The binder, a nanobody, covered a surface of a zinc-binding protein from Bacteroidia made up of a short strand, neighbouring helices and adjoining loops. All structures and outcomes here were computed rather than measured, with each binding label resting on an assessment of a predicted interface.

Target sequence: MEAKLSGCDKKSVKVVFACSGTADVGELSDLVARKLQKKMKVQMKCLASVGAGVPEMIDSIRGAKILVIDGCSKDCGKLILCKNEISDFTHLRLTELGYTKGATLADAHNVDAVYEVASALL

Starting nanobody: QVQLVESGGGLVQAGGSLRLSCAVSGRTSGIFLMGWFRQAPGKEREFVATIIGRSGLKLYADSVKGRFTISRDTAKNMVFLQMNSLKIEDTALYYCAVSTTVDPRSLYRPEGYQYWGQGTQVTVSS

The predicted pose of the binder on its target:
């Protein structure tokens, strides 16, 4: 009884999570995830539901192609997924792209730049 | 101040495999971006793959996704490109490149990389 029969390879379903924290790089992660959903066949899903351990959410993303965007080295999005036994995802940390917490505008220019990187990861 | 030496190029039949190596020496502290580019005759140098930061985030050109794998050995300051299912279109001079800085808009462009090797030729025959 395999619920998704795309089976043993790359999933056709693509999901993005953003840390969406209050810091500027968290805002940037959120805006990039929203752009991915608007411009690509990618579903932005609720990280809070995963953090709360909602079984239906966790089951729905198991086996999907997952991108997790964290703003900084706290890696909240990554940790939430790992704590819920989801380890098969690509992780993008914005500070590794040269962005600095406290000195990063979440403007259209930076959203577009990160979107190009994030879309290539999916 | 940073020297890159590629190896592993050669002649291979279509469908075959080849592994490229790049040894990085000199002032290697602070290297953050390590990648591969290629240049076919009469064409501009094009992005193939890169590996970024301490996390080792990997990016690939669409034309090589699923066939090529970039990897590195940070202890030995080496970067590798495993090339499988090679096509005639993969024929090119392959360059290793590194940088201490990252600009997200230049990751896919030669301008985003500070130091370059001399290249190693890959020729795919039918």

Residues were numbered sequentially along each chain, not by an antibody scheme. Each candidate was made from, and compared with, the parent sequence, meaning the best design up to that point.

The first candidate carried K58Y in CDR2 and was expected to leave affinity about the same. The starting nanobody had no reliable placement on the target, and exchanging a flexible, positive side chain for an aromatic ring did not supply one. The substitution was not kept.

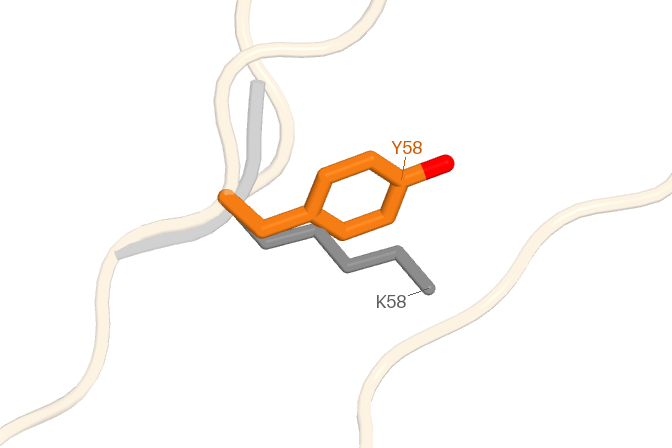
K58Y with the old binder laid onto the new pose, the old side chain gray and the new one orange; target residues, blue in the close-ups, were too distant to draw. In every panel, a dashed line is a polar contact in that particular model; the description keeps to bonds found in a majority of the models.

With G53Y, also in CDR2, no appreciable change in affinity was expected. A large ring replaced the smallest and most flexible residue, yet the binding position remained uncertain and there were no dependable contacts to compare. Glycine stayed.

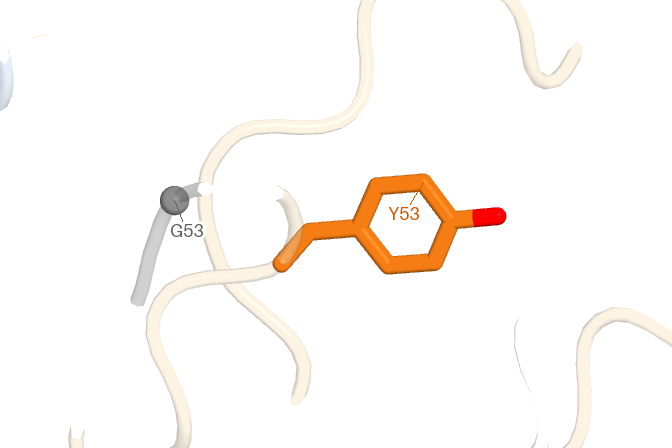
G53Y with the old binder laid onto the new pose and no target residue near enough to draw.

I52N, which put a polar amide in place of a branched hydrophobic side chain in CDR2, was expected to reduce affinity. Neither version docked convincingly, so contacts could not explain the decline, and the starting design remained the parent sequence.

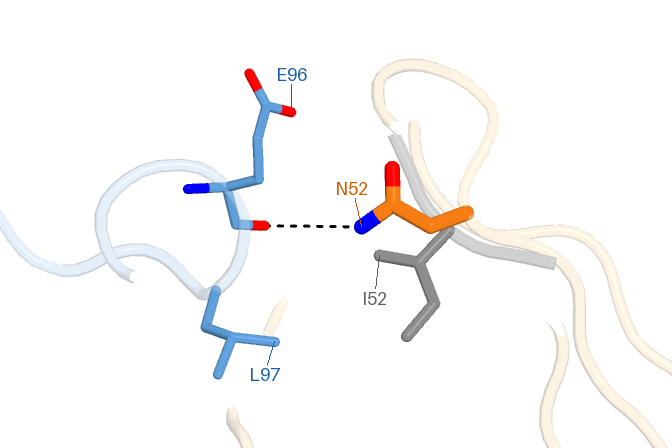
I52N with target residues E96 and L97.

In CDR3, Y108F was expected to enhance affinity. Removing the tyrosine hydroxyl gave the nanobody a credible placement, with its F108 ring resting against E116 on a target helix. A plain ring may have suited the aliphatic part of that glutamate and its surroundings better than one bearing a polar group. This candidate became the parent sequence.

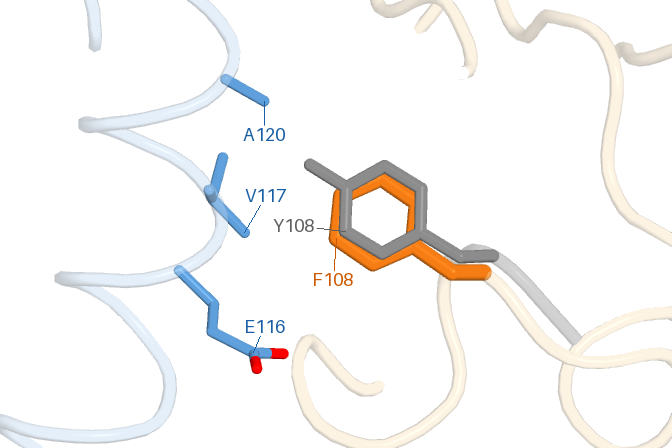
Y108F with target residues E116, V117 and A120.

The CDR2 substitution S55Y was expected to reduce affinity. In the parent sequence, S55 formed a hydrogen bond with target E96, whereas the tyrosine variant could no longer be placed with confidence. The much longer, bulkier side chain probably could not reproduce serine's close polar contact, although both carry a hydroxyl. It was discarded.

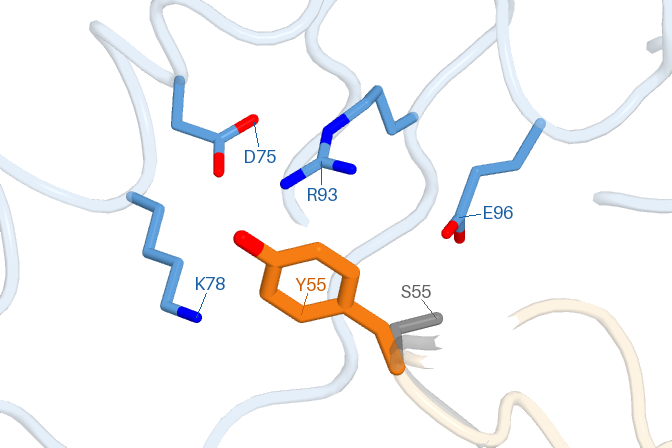
S55Y laid onto the earlier design's pose, with target residues D75, K78, R93 and E96.

R54N in CDR2 and P104W in CDR3 were together expected to reduce affinity sharply. The backbone of binder R54 had been hydrogen-bonded to target E96, and binder P104 had nestled against target L97, Y99 and A113. Afterwards no dependable binding mode remained. Tryptophan may have been too large for the site of a compact, loop-stiffening proline, but the two effects were not separated. Neither substitution was kept.

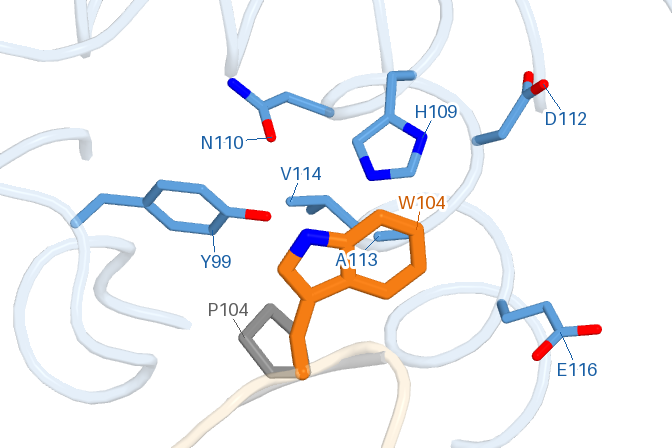
P104W laid onto the earlier design's pose, with nearby target residues including Y99, H109, A113 and E116.

R54S, made alone in CDR2, was expected to enhance affinity. Arginine had bonded to target E96 through its backbone, without forming a salt bridge, while serine made a side-chain hydrogen bond to the same glutamate. A short hydroxyl donor apparently served this spot better than a long cation with no charged partner. S54 joined F108 in the parent sequence.

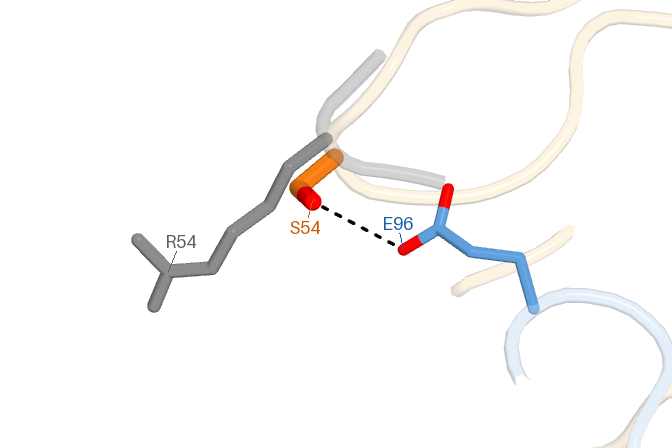
R54S with target residue E96.

Expected affinity hardly moved with L33T in CDR1. Neither leucine nor the smaller, more polar threonine made a consistent contact with the target, which plausibly explained the indifference. The parent sequence kept leucine.

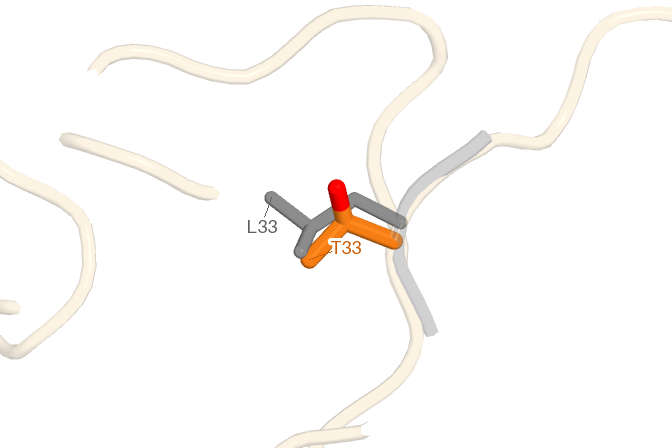
L33T, with no target residue close enough to draw.

The CDR3 pair V102Y and F108R was expected to reduce affinity greatly. Binder V102 had lain against target L97, and binder F108 against target E116 and V117. With a bulky phenol at one position and a charge at the other, the complex lost its well-defined arrangement. Disrupted nonpolar packing was a likely cause, though neither substitution could be singled out, and both were dropped.

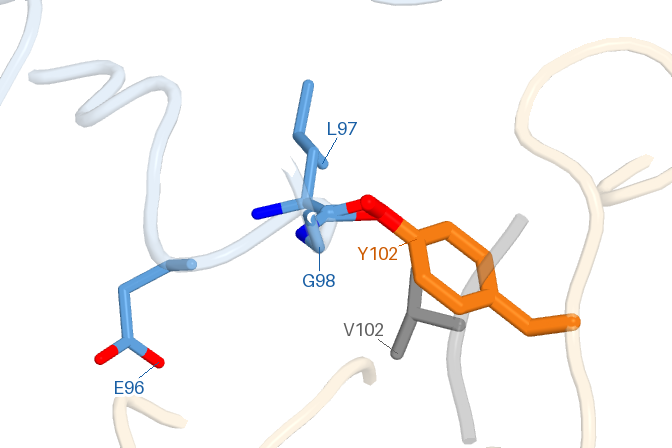
V102Y with target residues E96, L97 and G98.

For S55N in CDR2, affinity was expected to stay essentially level. Serine had bonded to target E96 through both backbone and side chain, and asparagine preserved only the backbone hydrogen bond. This suggested that the serine hydroxyl added little and that another small polar residue could be accommodated. The parent sequence was unchanged.

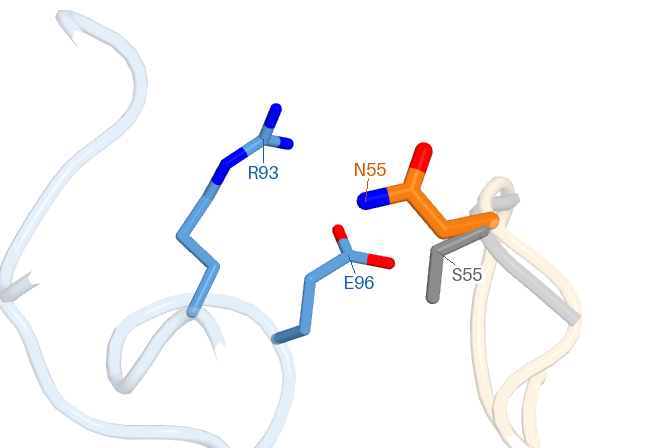
S55N with target residues R93 and E96.

A candidate combining M34S in CDR1 with S55E in CDR2 was expected to enhance affinity. Binder position 34 had no persistent target contact before or after. E55 kept the backbone hydrogen bond to target E96 and gave up serine's side-chain bond, reaching instead to form salt bridges with target K78 and R93. It also hydrogen-bonded to target H91 and lay against H91 and R93.

These gains seemed to outweigh repulsion from the target's nearby D75 and E96. The contacts pointed to the glutamate, although this candidate could not exclude a contribution from M34S. Both substitutions entered the parent sequence.

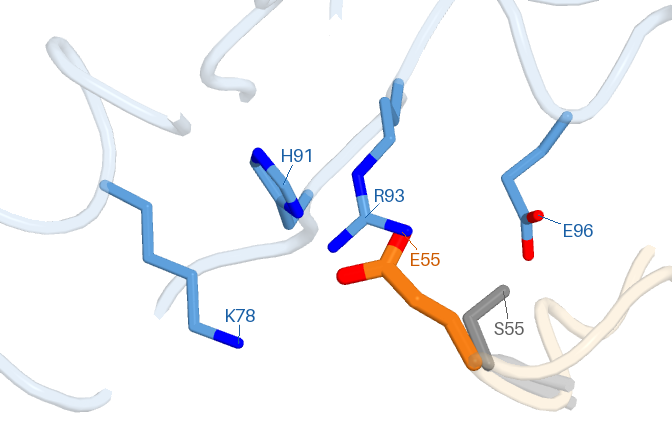
S55E with target residues K78, H91, R93 and E96.

E55R in CDR2, paired with F108K in CDR3, was expected to reduce affinity substantially. The nanobody shifted to a different pose, in which its R55 left the target's K78 and R93, formed a salt bridge with D112, lay against D112 and A113, and made a backbone hydrogen bond to E116. Binder F108 had grazed target E116, V117 and A120, but lysine found no stable partner. The new contacts evidently did not make up for the old, and the pair was rejected.

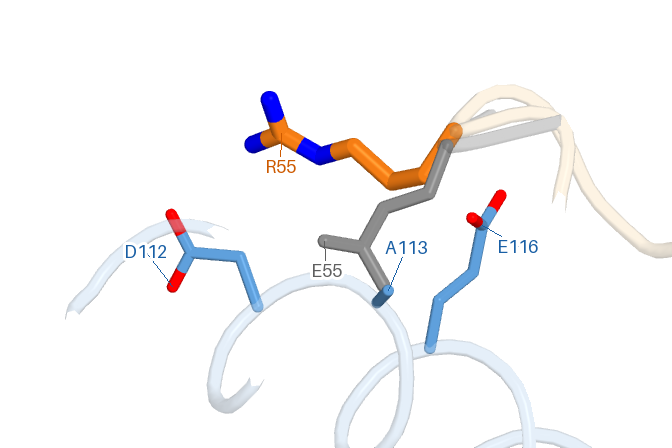
E55R with the old binder laid onto the new pose, beside target residues D112, A113 and E116.

On its own, E55R was also expected to reduce affinity by a wide margin. Arginine retained a hydrogen bond to target H91, packed against R93 and E96, and gained a salt bridge with E96. However, it placed positive charge beside target K78 and R93, glutamate's former partners. Binder S54 also lost its hydrogen bond to target E96, and binder L59 its contact with target A120. The charge reversal thus sufficed for a large predicted loss without F108K, and glutamate was retained.

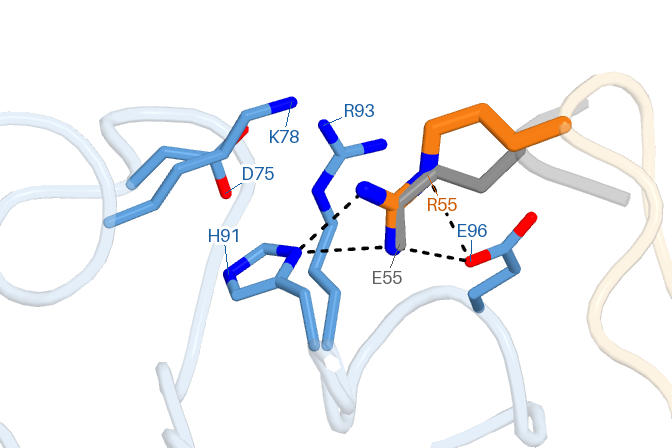
E55R with target residues D75, K78, H91, R93 and E96.

Introducing E55W and L59F into CDR2 was expected to reduce affinity severely. Tryptophan lay against target R93 and E96 and hydrogen-bonded to E96, but its neutral ring could not form salt bridges. At binder position 59, phenylalanine kept leucine's contacts with target V117 and L121 while losing A120. The binder's framework residue K65 also lost its hydrogen bond to the backbone of A120. Both parts of the interface may have contributed to the decline, and neither substitution was carried forward.

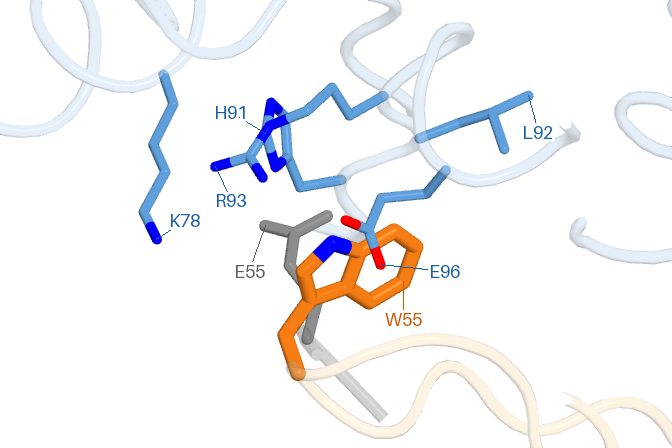
E55W with target residues K78, H91, L92, R93 and E96.

E55L together with L57H, both in CDR2, was expected to reduce affinity markedly. Leucine at 55 kept the backbone bond to target E96 and packed against R93 and E96, but offered no charge. Histidine at 57 traded a hydrophobic contact with target L121 for hydrogen bonds to the target backbone at H91 and R93, plus packing against L92 and E96. Those bonds apparently did not compensate for what was lost, although histidine's own effect remained unknown. The candidate was set aside.

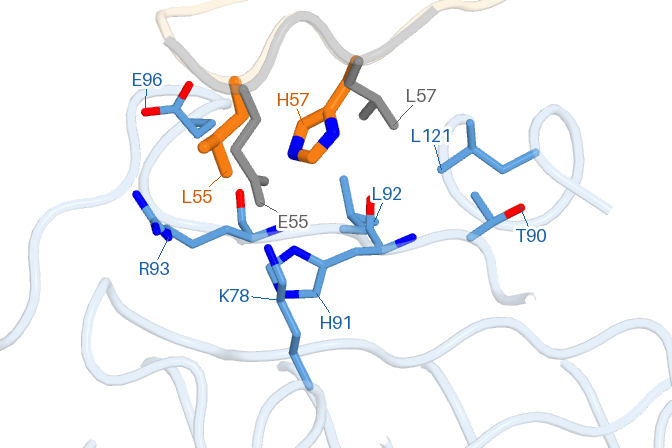
E55L and L57H with target residues including K78, H91, L92, R93, E96 and L121.

The single CDR2 substitution E55F was expected to reduce affinity steeply. The ring rested on target R93 and E96, but glutamate's salt bridges and hydrogen bonds were gone. Because S34 was present in both designs, the comparison supported a role for the glutamate itself and suggested that packing could not replace its polar interactions. E55 stayed.

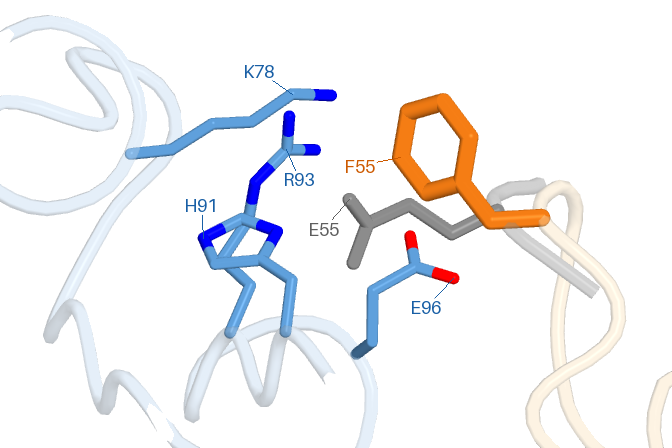
E55F with target residues K78, H91, R93 and E96.

F108Y, restoring the original CDR3 residue, was expected to reduce affinity. Either ring only brushed target E116, V117 and A120, so direct contacts explained little. With tyrosine, however, binder L59 no longer packed against target A120, hinting that the hydroxyl disturbed the neighbouring fit. The result agreed with the earlier preference for phenylalanine, which was kept.

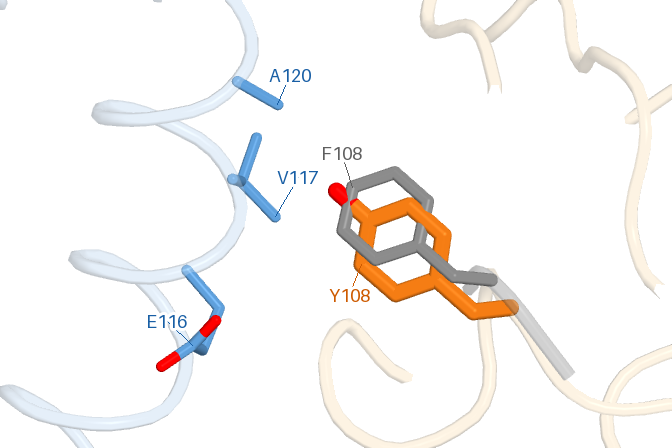
F108Y with target residues E116, V117 and A120.

Combining V102L and F108N in CDR3 was expected to reduce affinity drastically. In the parent sequence, V102 met target L97 and F108 lightly touched the target helix bearing E116, V117 and A120. The variant had no trustworthy placement. Leucine's different shape, the exchange of a ring for a polar amide, or both could have been responsible. Neither substitution was adopted.

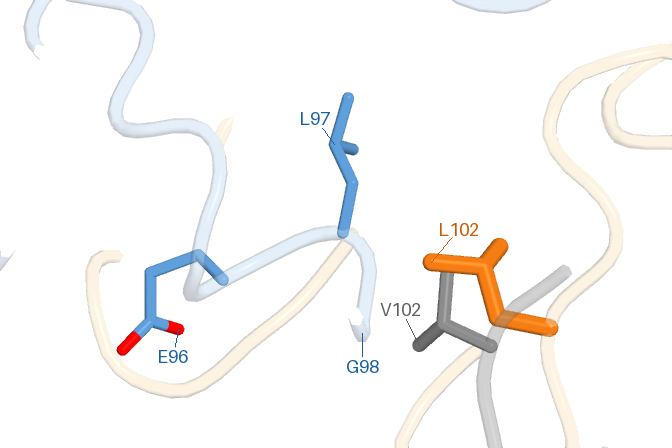
V102L with target residues E96, L97 and G98.

The best design overall carried M34S, R54S, S55E and Y108F. Together these were expected to enhance affinity greatly over the starting nanobody, and the interface was predicted with moderate confidence.

Final nanobody: QVQLVESGGGLVQAGGSLRLSCAVSGRTSGIFLSGWFRQAPGKEREFVATIIGSEGLKLYADSVKGRFTISRDTAKNMVFLQMNSLKIEDTALYYCAVSTTVDPRSLFRPEGYQYWGQGTQVTVSS

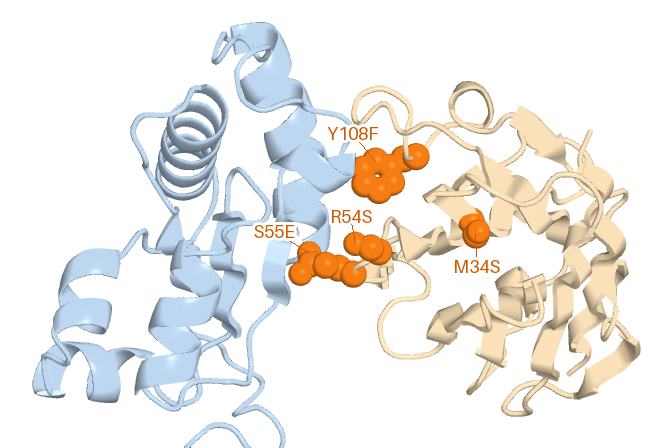
The whole final complex, with the target pale blue, the binder pale orange and the side chains that differed from the start shown as orange spheres.

The predictions favored a binder that met the target's charged patch with precise polar contacts from CDR2. Glutamate served best at binder position 55, where it engaged target K78, H91 and R93 despite the acidic residues nearby. Serine was preferred to arginine at binder position 54, where it bonded to target E96, a residue also held by the binder's backbone at 54 and 55 and contacted by its F32 in CDR1.

Elsewhere the favored interface was largely nonpolar. Binder L57 and L59 together covered target V117, A120 and L121, while the compact V102 and P104 of CDR3 covered target L97, Y99 and A113. Binder K65 added a hydrogen bond to the backbone of target A120, and binder R105 one to target H109, though none of these residues was tested alone. At binder position 108, phenylalanine was favored over tyrosine even though its contact was light.

The predictions argued against positive or aromatic side chains at binder position 55 and against a ring hydroxyl at 108. Less certainly, since the evidence came from paired substitutions, they also disfavored leucine at 55, replacing the leucines at 57 and 59, enlarging 102 or 104, and placing charged or small polar residues at 108.